The target is an ASCH domain-containing protein from Bacillales.

Target sequence: MKAITIIQPWATLIAIGAKQYETRSWPTKHRGEIAIHAGKKIDKDACKYPEIRAALEQHGYTVDNLPTGAVVAIAKLTNCLKSVDTWTDGYELEGNRLVYSPEYEFGDFEPGRYAWEMSDVKMLMKPLPAKGQQGLWNLANQF

Starting minibinder sequence: NSDGASFAEKLERRARRRETLIQALMEFDGMTYEQAAAEVERASKQNPEMNEIVDKAMRRKAAQ

Predicted structure:
């Protein structure tokens, strides 16, 4: 199974279904199952932002209890869309797909970057400890 | 976000974009700064999809 390492709180926002796109500077042809691995780093400014904090707290998360160094969910990677335009509070992805709040706050959608669309997200009952790796990596190599 | 701008950097970009739109409203629609700033704030809060459409149209108009 392929895995991707994501800093917090973005990994947990995917796991709870609040964030639908993971943003990267590089595209992928991978589709289907993808493990959402929470890295060790936490963007604390993001955790303090009212809309993000509210989404986390609704699911019992704070900056102090976010899982790190572990797989937190399995998702389905259904699309990889290039970001092609921007305005004040949003982005346009290829195929006339619009990104606005709150998704706008959850990623870096600058034109030329890629939005990896996640669906069918299934949070693990218990986080699975694993070391993160760069890029799209094979989870099986940890076990 | 793991290989993109930090959240703080994204907020700064958002603020700069709001200022750019305000200046365009003043230049092309004849608004005062206060009118333009109020319009940007109103649109951003009322209908995100409509705000995106209006902002995009105005940037394309300004690029002519």
């Amino acid at each position: 199974m392929k895995a991707i390492t994501i800093i917090q709180p973005w990994a947990t926002l995917i796991a709870i279904g609040a964030k639908q796109y993971e943003t990267r500077s590089w595209p992928t042809k991978h589709r289907g199952e993808i493990a959402i691995h929470a890295g060790k780093k936490i963007d604390k400014d993001a955790c303090k932002y009212p809309e993000i904090r509210a989404a986390l707290e609704q699911h019992g998360y704070t900056v102090d209890n976010l899982p790190t160094g572990a797989v937190v969910a399995i998702a389905k990677l259904t699309n990889c869309l290039k970001s092609v335009d921007t305005w004040t509070d949003g982005y346009e992805l290829e195929g006339n797909r619009l990104v606005y709040s709150p998704e706008y706050e959850f990623g870096d959608f600058e034109p030329g970057r890629y939005a990896w669309e996640m669906s069918d997200v299934k949070m693990l009952m218990k986080p699975l400890p694993a070391k993160g790796q760069q890029g799209l990596w094979n989870l099986a190599n940890q076990f | 976000n793991s290989d993109g701008a930090s959240f703080a950097e994204k907020l700064e970009r958002r603020a700069r974009r709001r200022e750019t739109l305000i200046q365009a409203l003043m230049e092309f629609d004849g608004m005062t700064y206060e009118q333009a700033a109020a319009e940007v704030e109103r649109a951003s809060k009322q209908n995100p999809e409509m705000n995106e459409i209006v902002d995009k149209a105005m940037r394309r108009k300004a690029a002519q």

Every structure and binding outcome here is a computed prediction, with no experimental measurement behind it.

## Candidate 1: K10R

Binder Lys10, in helix 1, hydrogen-bonds to the backbone of target Glu105 and Gly107 and rests against Gly107 and Asp108. With K10R, the predicted interaction gains strength over the starting design, and this candidate becomes the current lead.

Arginine makes the same contacts, so they do not explain the gain. Changes elsewhere, including a new hydrogen bond from binder Asp3 to target Trp26, may contribute.

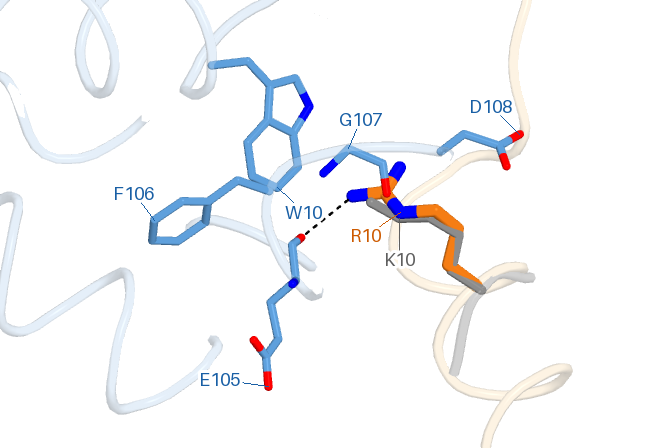
K10R, with the old side chain in gray, the new one in orange, and target residues including Glu105, Gly107 and Asp108 in blue. In every panel, a dashed line is a polar contact in that particular model; some don't hold up in repeat predictions, and the text doesn't count them.

## Candidate 2: F7A

Binder Phe7, in helix 1, nestles among target Trp10, Asp45, Ala46, Tyr49, Ile52 and Glu105, while its backbone hydrogen-bonds to Asp43. In predicted binding, F7A against the current lead ends with the advantage to the lead.

Alanine reaches only target Trp10 and Ala46. A methyl group probably leaves much of this largely hydrophobic pocket empty.

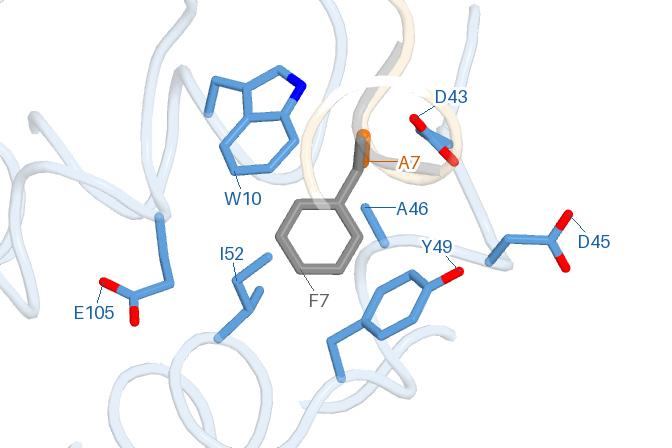
F7A among target Trp10, Ala46, Tyr49 and Ile52.

## Candidate 3: E52R

Binder Glu52, in helix 3, lies against target Trp87 and close to the like charge of Glu92. Versus the current lead, E52R is predicted to bind better, and the lead becomes K10R/E52R.

Arginine keeps the contact with target Trp87, reaches Leu98 and forms a salt bridge with Glu92. Turning a repulsion into an attraction is the likely benefit.

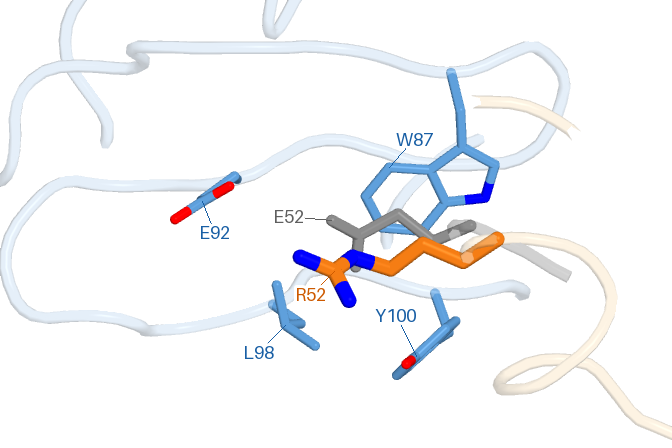
E52R beside target Trp87, Glu92 and Leu98.

## Candidate 4: R10T

Binder Arg10 hydrogen-bonds to the target backbone at Glu105 and Gly107 and leans on Gly107 and Asp108. The computed verdict on R10T is neutral, so arginine stays.

Threonine loses those hydrogen bonds and only grazes target Gly107 and Asp108. New hydrogen bonds from binder Ser2 to target Ile7 and Arg24 may compensate, or the lost ones may be worth little.

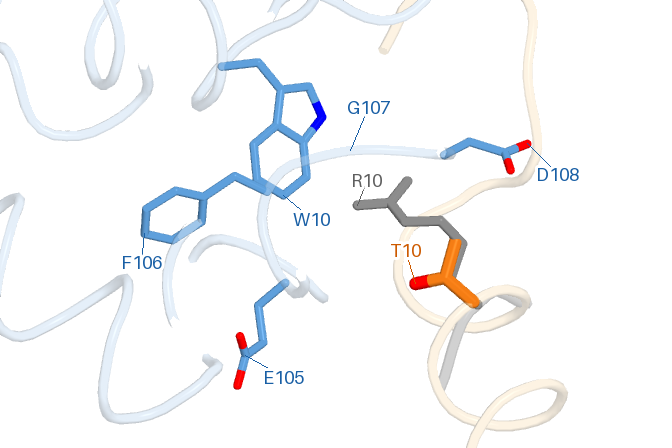
R10T near target Glu105, Gly107 and Asp108.

## Candidate 5: K56L

Binder Lys56, in helix 3, forms salt bridges with target Asp85 and Glu92. If K56L is introduced, binding is expected to stay about the same, and the lead is unchanged.

Leucine merely brushes target Asp85. The lost bridges seem to add little, as is common when water competes for charged groups.

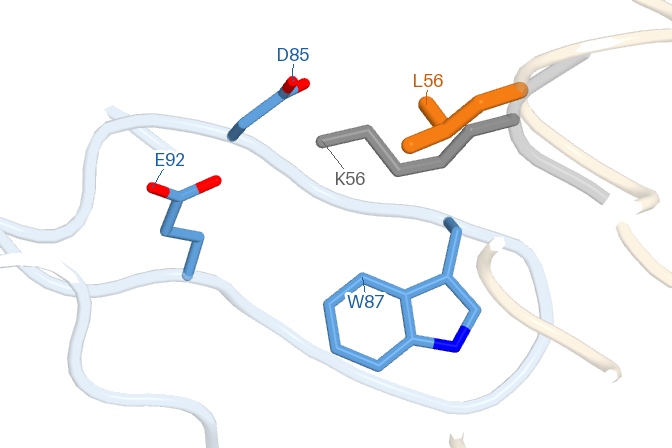
K56L with target Asp85, Trp87 and Glu92.

## Candidate 6: A5V

Binder Ala5, in the N-terminal loop, hydrogen-bonds through its backbone to target Asp108. With A5V, binding is expected to stay level with the current lead, which keeps alanine.

Valine preserves the bond. A main-chain contact need not depend on the side chain, which probably explains the tolerance.

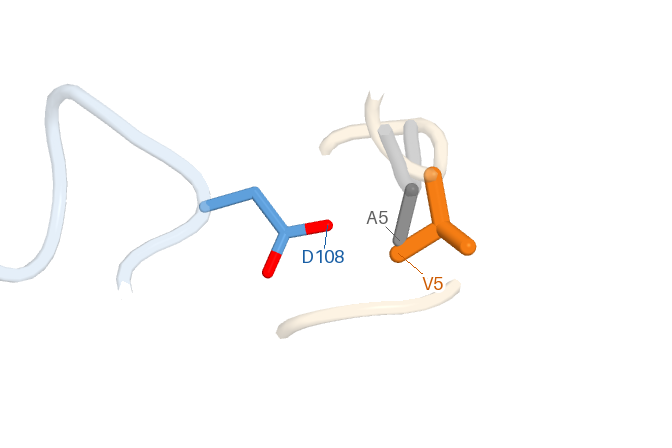
A5V next to target Asp108.

## Candidate 7: R13M

Binder Arg13, in helix 1, forms salt bridges with target Asp108 and Glu110. With R13M, the modelled interaction loses strength against the current lead.

Methionine still lies against target Glu110 but cannot pair with its charge or that of Asp108. Binder Arg14 also loses its bridge to target Glu105. This acidic patch appears to need a positive partner.

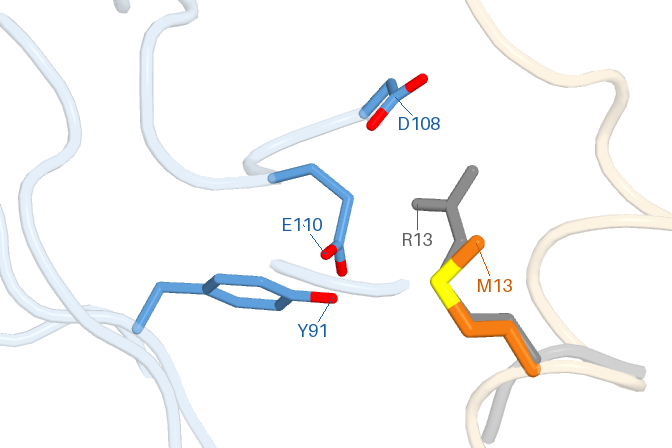
R13M with target Tyr91, Asp108 and Glu110.

## Candidate 8: N51R

Binder Asn51, in helix 3, hydrogen-bonds to target Asp89. Comparing N51R with the current lead gives the predicted advantage to the lead.

Arginine gives up that bond and settles against target Trp87 without forming a salt bridge. It may be too long to use the nearby acid, since charge pairing also requires suitable geometry.

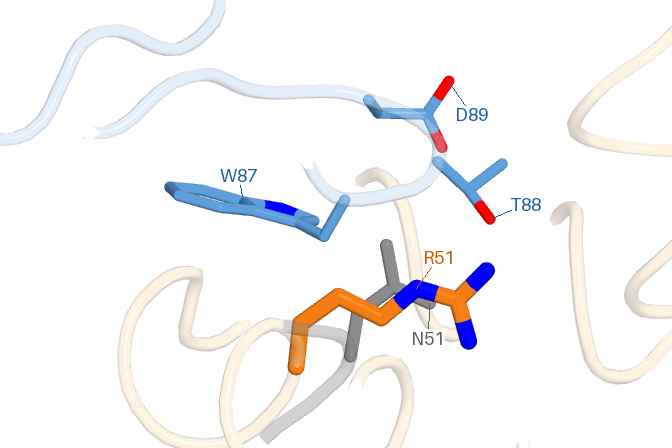
N51R beside target Trp87, Thr88 and Asp89.

## Candidate 9: P48Y

Binder Pro48, in helix 3, sits against target Tyr100. Versus the current lead, P48Y is predicted to bind far worse.

Tyrosine still touches target Tyr100, while binder Asn51 loses its bond to target Asp89. These contacts hardly account for so large a drop. Proline's compact, rigid ring may help position the helix.

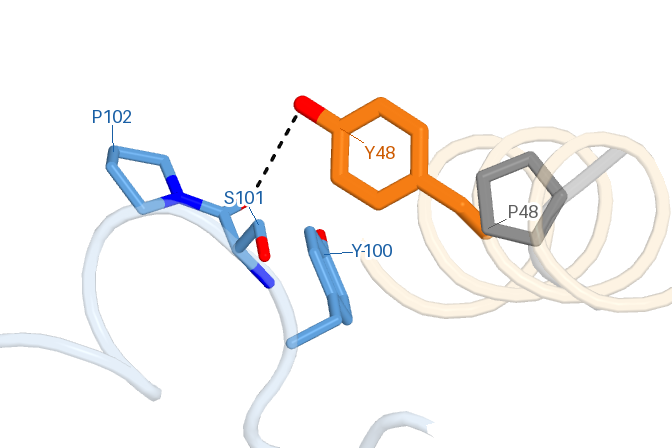
P48Y with target Tyr100, Ser101 and Pro102.

## Candidate 10: N1Q

Binder Asn1, at the tip of the N-terminal loop, lightly touches target Thr5, Ile6, Ile7 and Arg24. For N1Q, the predicted verdict is neutral, and the mutation is not kept.

Glutamine hydrogen-bonds through its backbone to target Arg24. A bond at a presumably mobile chain end may bring little net benefit.

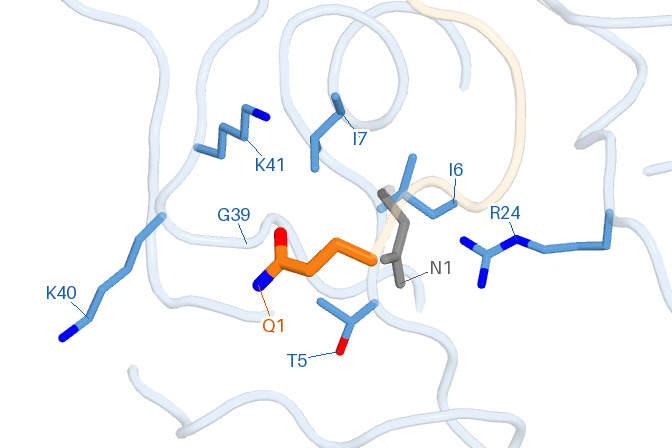
N1Q near target Thr5, Ile6, Ile7 and Arg24.

## Candidate 11: N1H

Binder Asn1 again starts in faint contact with target Thr5, Ile6, Ile7 and Arg24. If N1H is introduced, predicted binding stays about the same, so asparagine remains.

Histidine rests on target Gln134 instead. Different residues find different partners to similar effect, suggesting that this terminus contributes little.

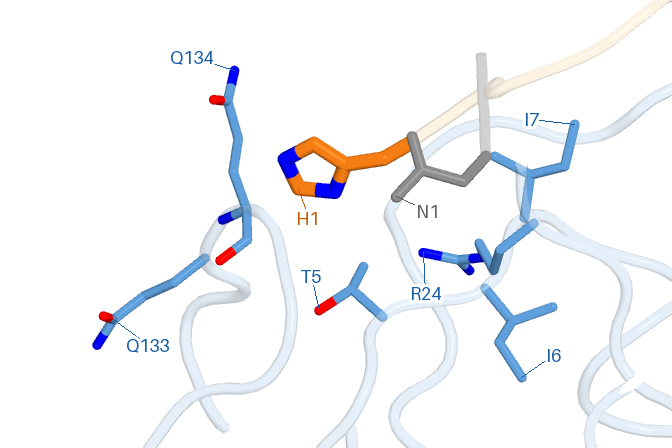
N1H with target Thr5, Ile7, Arg24 and Gln134.

## Candidate 12: R17Y

Binder Arg17, in helix 1, contacts target Thr86 and Thr88, hydrogen-bonds to Tyr91 and forms a salt bridge with Glu110. With R17Y, binding is expected to decrease relative to the current lead.

Tyrosine touches target Thr86 and hydrogen-bonds to Glu110, but loses Thr88 and Tyr91. A neutral hydroxyl is probably a poor substitute for a positive charge here.

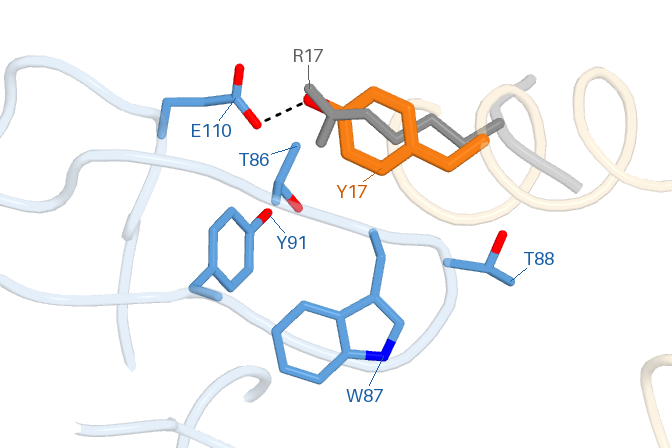
R17Y among target Thr86, Thr88, Tyr91 and Glu110.

## Candidate 13: S44Y

Binder Ser44, in helix 2, makes only glancing contact with target Asp89. The predicted interaction of the S44Y candidate is weaker than that of the current lead.

Tyrosine finds no stable partner, and the contacts from binder Ala8 to target Asp45 and binder Asn51 to target Asp89 disappear. The bulky ring may disturb how the binder seats itself.

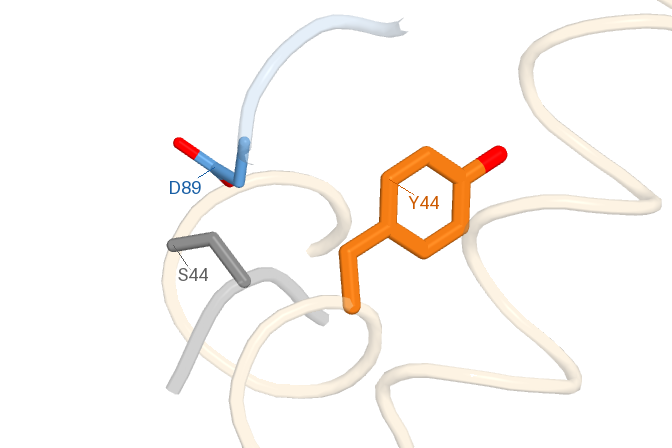
S44Y with target Asp89.

## Candidate 14: R10K

R10K restores the starting residue where binder Arg10 hydrogen-bonds to the backbone of target Glu105 and Gly107. Against the current lead, the predicted result is a tie, and arginine is retained.

Lysine makes the same contacts. The reversal does not undo the gain of candidate 1, so arginine's advantage may be small or depend on the rest of the sequence, which now includes E52R.

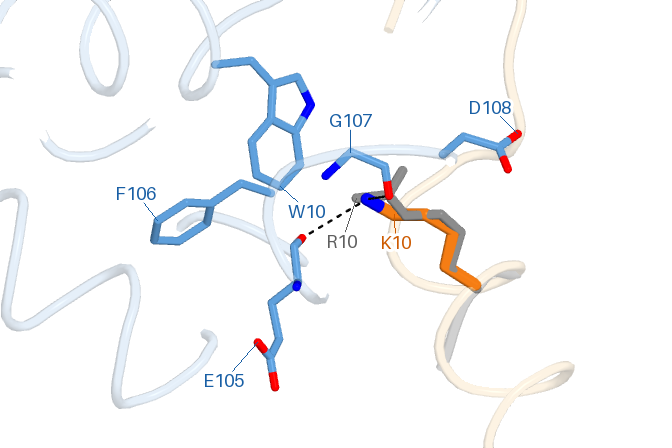
R10K near target Glu105, Gly107 and Asp108.

## Candidate 15: F7Y

Binder Phe7 fills the pocket lined by target Trp10, Asp45, Ala46, Tyr49, Ile52 and Glu105. Versus the current lead, F7Y is predicted to bind about equally well, so phenylalanine stays.

Tyrosine retains most of the packing and adds a hydrogen bond to target Glu105, while losing Asp43 and Asp45. The shared aromatic ring seems to be what matters.

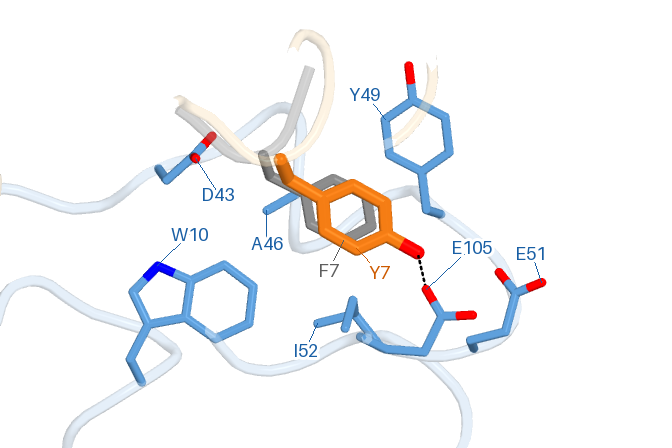
F7Y among target Trp10, Tyr49, Ile52 and Glu105.

## Candidate 16: N51L

N51L places a nonpolar side chain where binder Asn51 hydrogen-bonds to target Asp89. The computed verdict is a gain, and the current lead becomes K10R/E52R/N51L.

Leucine fits against target Thr88 and Asp89, and binder Ser44 now hydrogen-bonds to that aspartate. Binder Arg14 and Leu21 also gain packing on this target loop, though some other contacts lapse. Arginine at position 51 likewise gives up the original bond, so leucine's closer fit to the loop plausibly makes the difference.

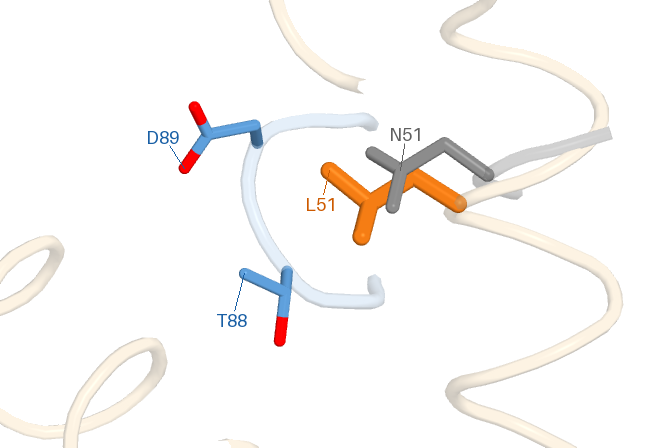
N51L beside target Thr88 and Asp89.

## Candidate 17: R59H

Binder Arg59, in helix 3, hydrogen-bonds to the backbone of target Thr86. If R59H is introduced, binding is predicted to hold roughly steady, and the lead stands.

Histidine makes no lasting target contact, while binder Arg14 gains a salt bridge with target Asp89. The lost bond may be dispensable, or the new bridge may offset it.

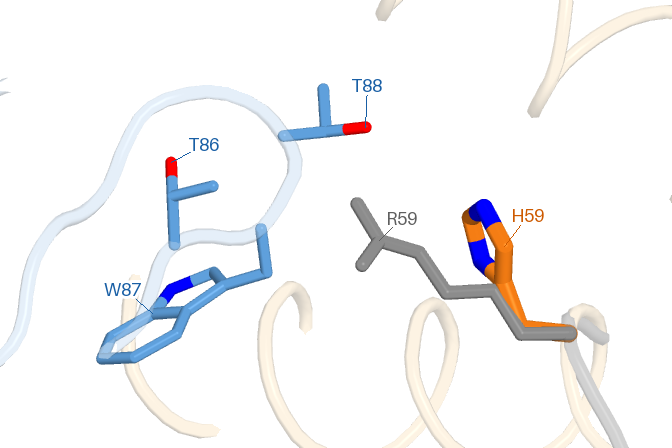
R59H with target Thr86, Trp87 and Thr88.

## Candidate 18: L11F

Binder Leu11, in helix 1, leans on target Tyr49. With L11F, binding is expected to fall below that of the current lead.

Phenylalanine also touches target Tyr49, but binder Phe7 loses contact with target Glu105. The larger side chain may crowd Phe7, one helical turn away.

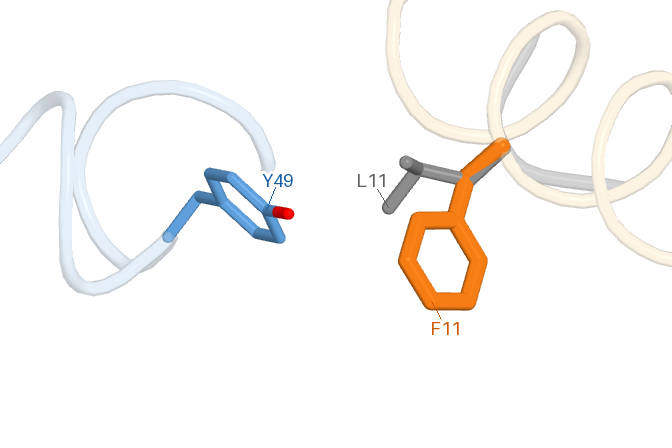
L11F next to target Tyr49.

## Candidate 19: F7V

F7V puts a branched aliphatic residue where binder Phe7 contacts target Trp10, Asp43, Asp45, Ala46, Tyr49, Ile52 and Glu105. The modelled interaction loses a great deal of strength against the current lead.

Valine touches the hydrophobic residues but loses the acidic ones, and binder Asp3 loses its hydrogen bond to target Trp26. Like alanine, valine probably cannot fill the space of a ring. The pocket contacts do not explain why its penalty is larger than alanine's, though the two face different leads.

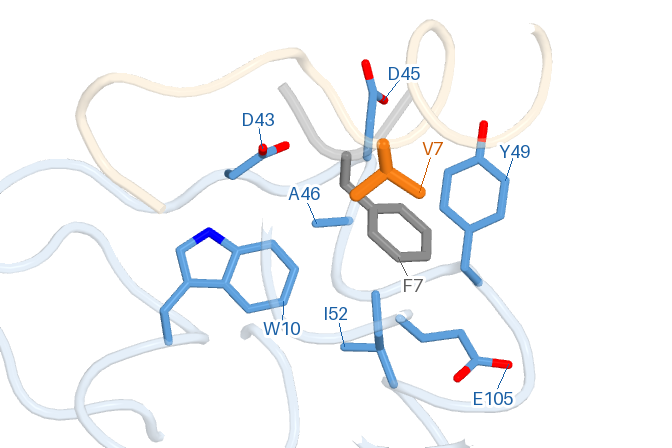
F7V among target Trp10, Ala46, Tyr49 and Ile52.

## The final design

The best design overall is K10R/E52R/N51L. It is predicted to bind far better than the starting design, and its interface is modelled with confidence.

Final sequence: NSDGASFAERLERRARRRETLIQALMEFDGMTYEQAAAEVERASKQNPEMLRIVDKAMRRKAAQ

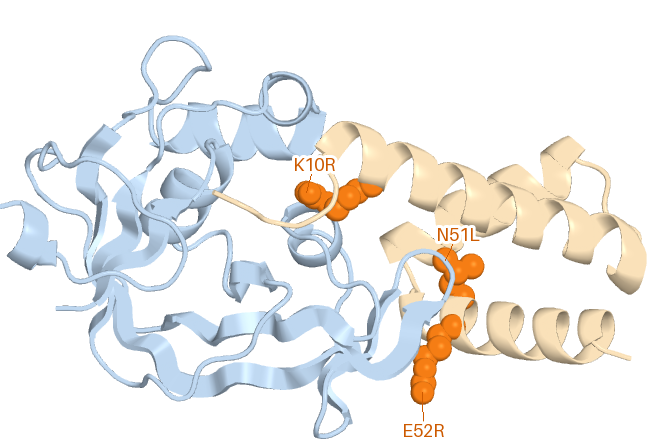
The whole final complex, with the target in pale blue, the binder in pale orange and the side chains of K10R/E52R/N51L as orange spheres.

## What this target wants

The predictions favor an aromatic ring, phenylalanine or tyrosine, at binder position 7, in the pocket around target Trp10, Tyr49 and Ile52. Along the same helix they favor leucine at 11, and arginines at 13 and 17 facing the acidic patch of target Asp108 and Glu110. Arginine suits binder position 10, although lysine and threonine match it once E52R is present.

In binder helix 3, the predictions favor proline at 48 against target Tyr100, leucine at 51 against target Thr88 and Asp89, and a positive residue at 52 near target Glu92. Binder positions 1, 5, 56 and 59 tolerate the mutations tried.

The binder changes they disfavor are shrinking the aromatic anchor at 7, removing the charge at 13 or 17, placing arginine at 51, and introducing bulky rings at 11, 44 or 48.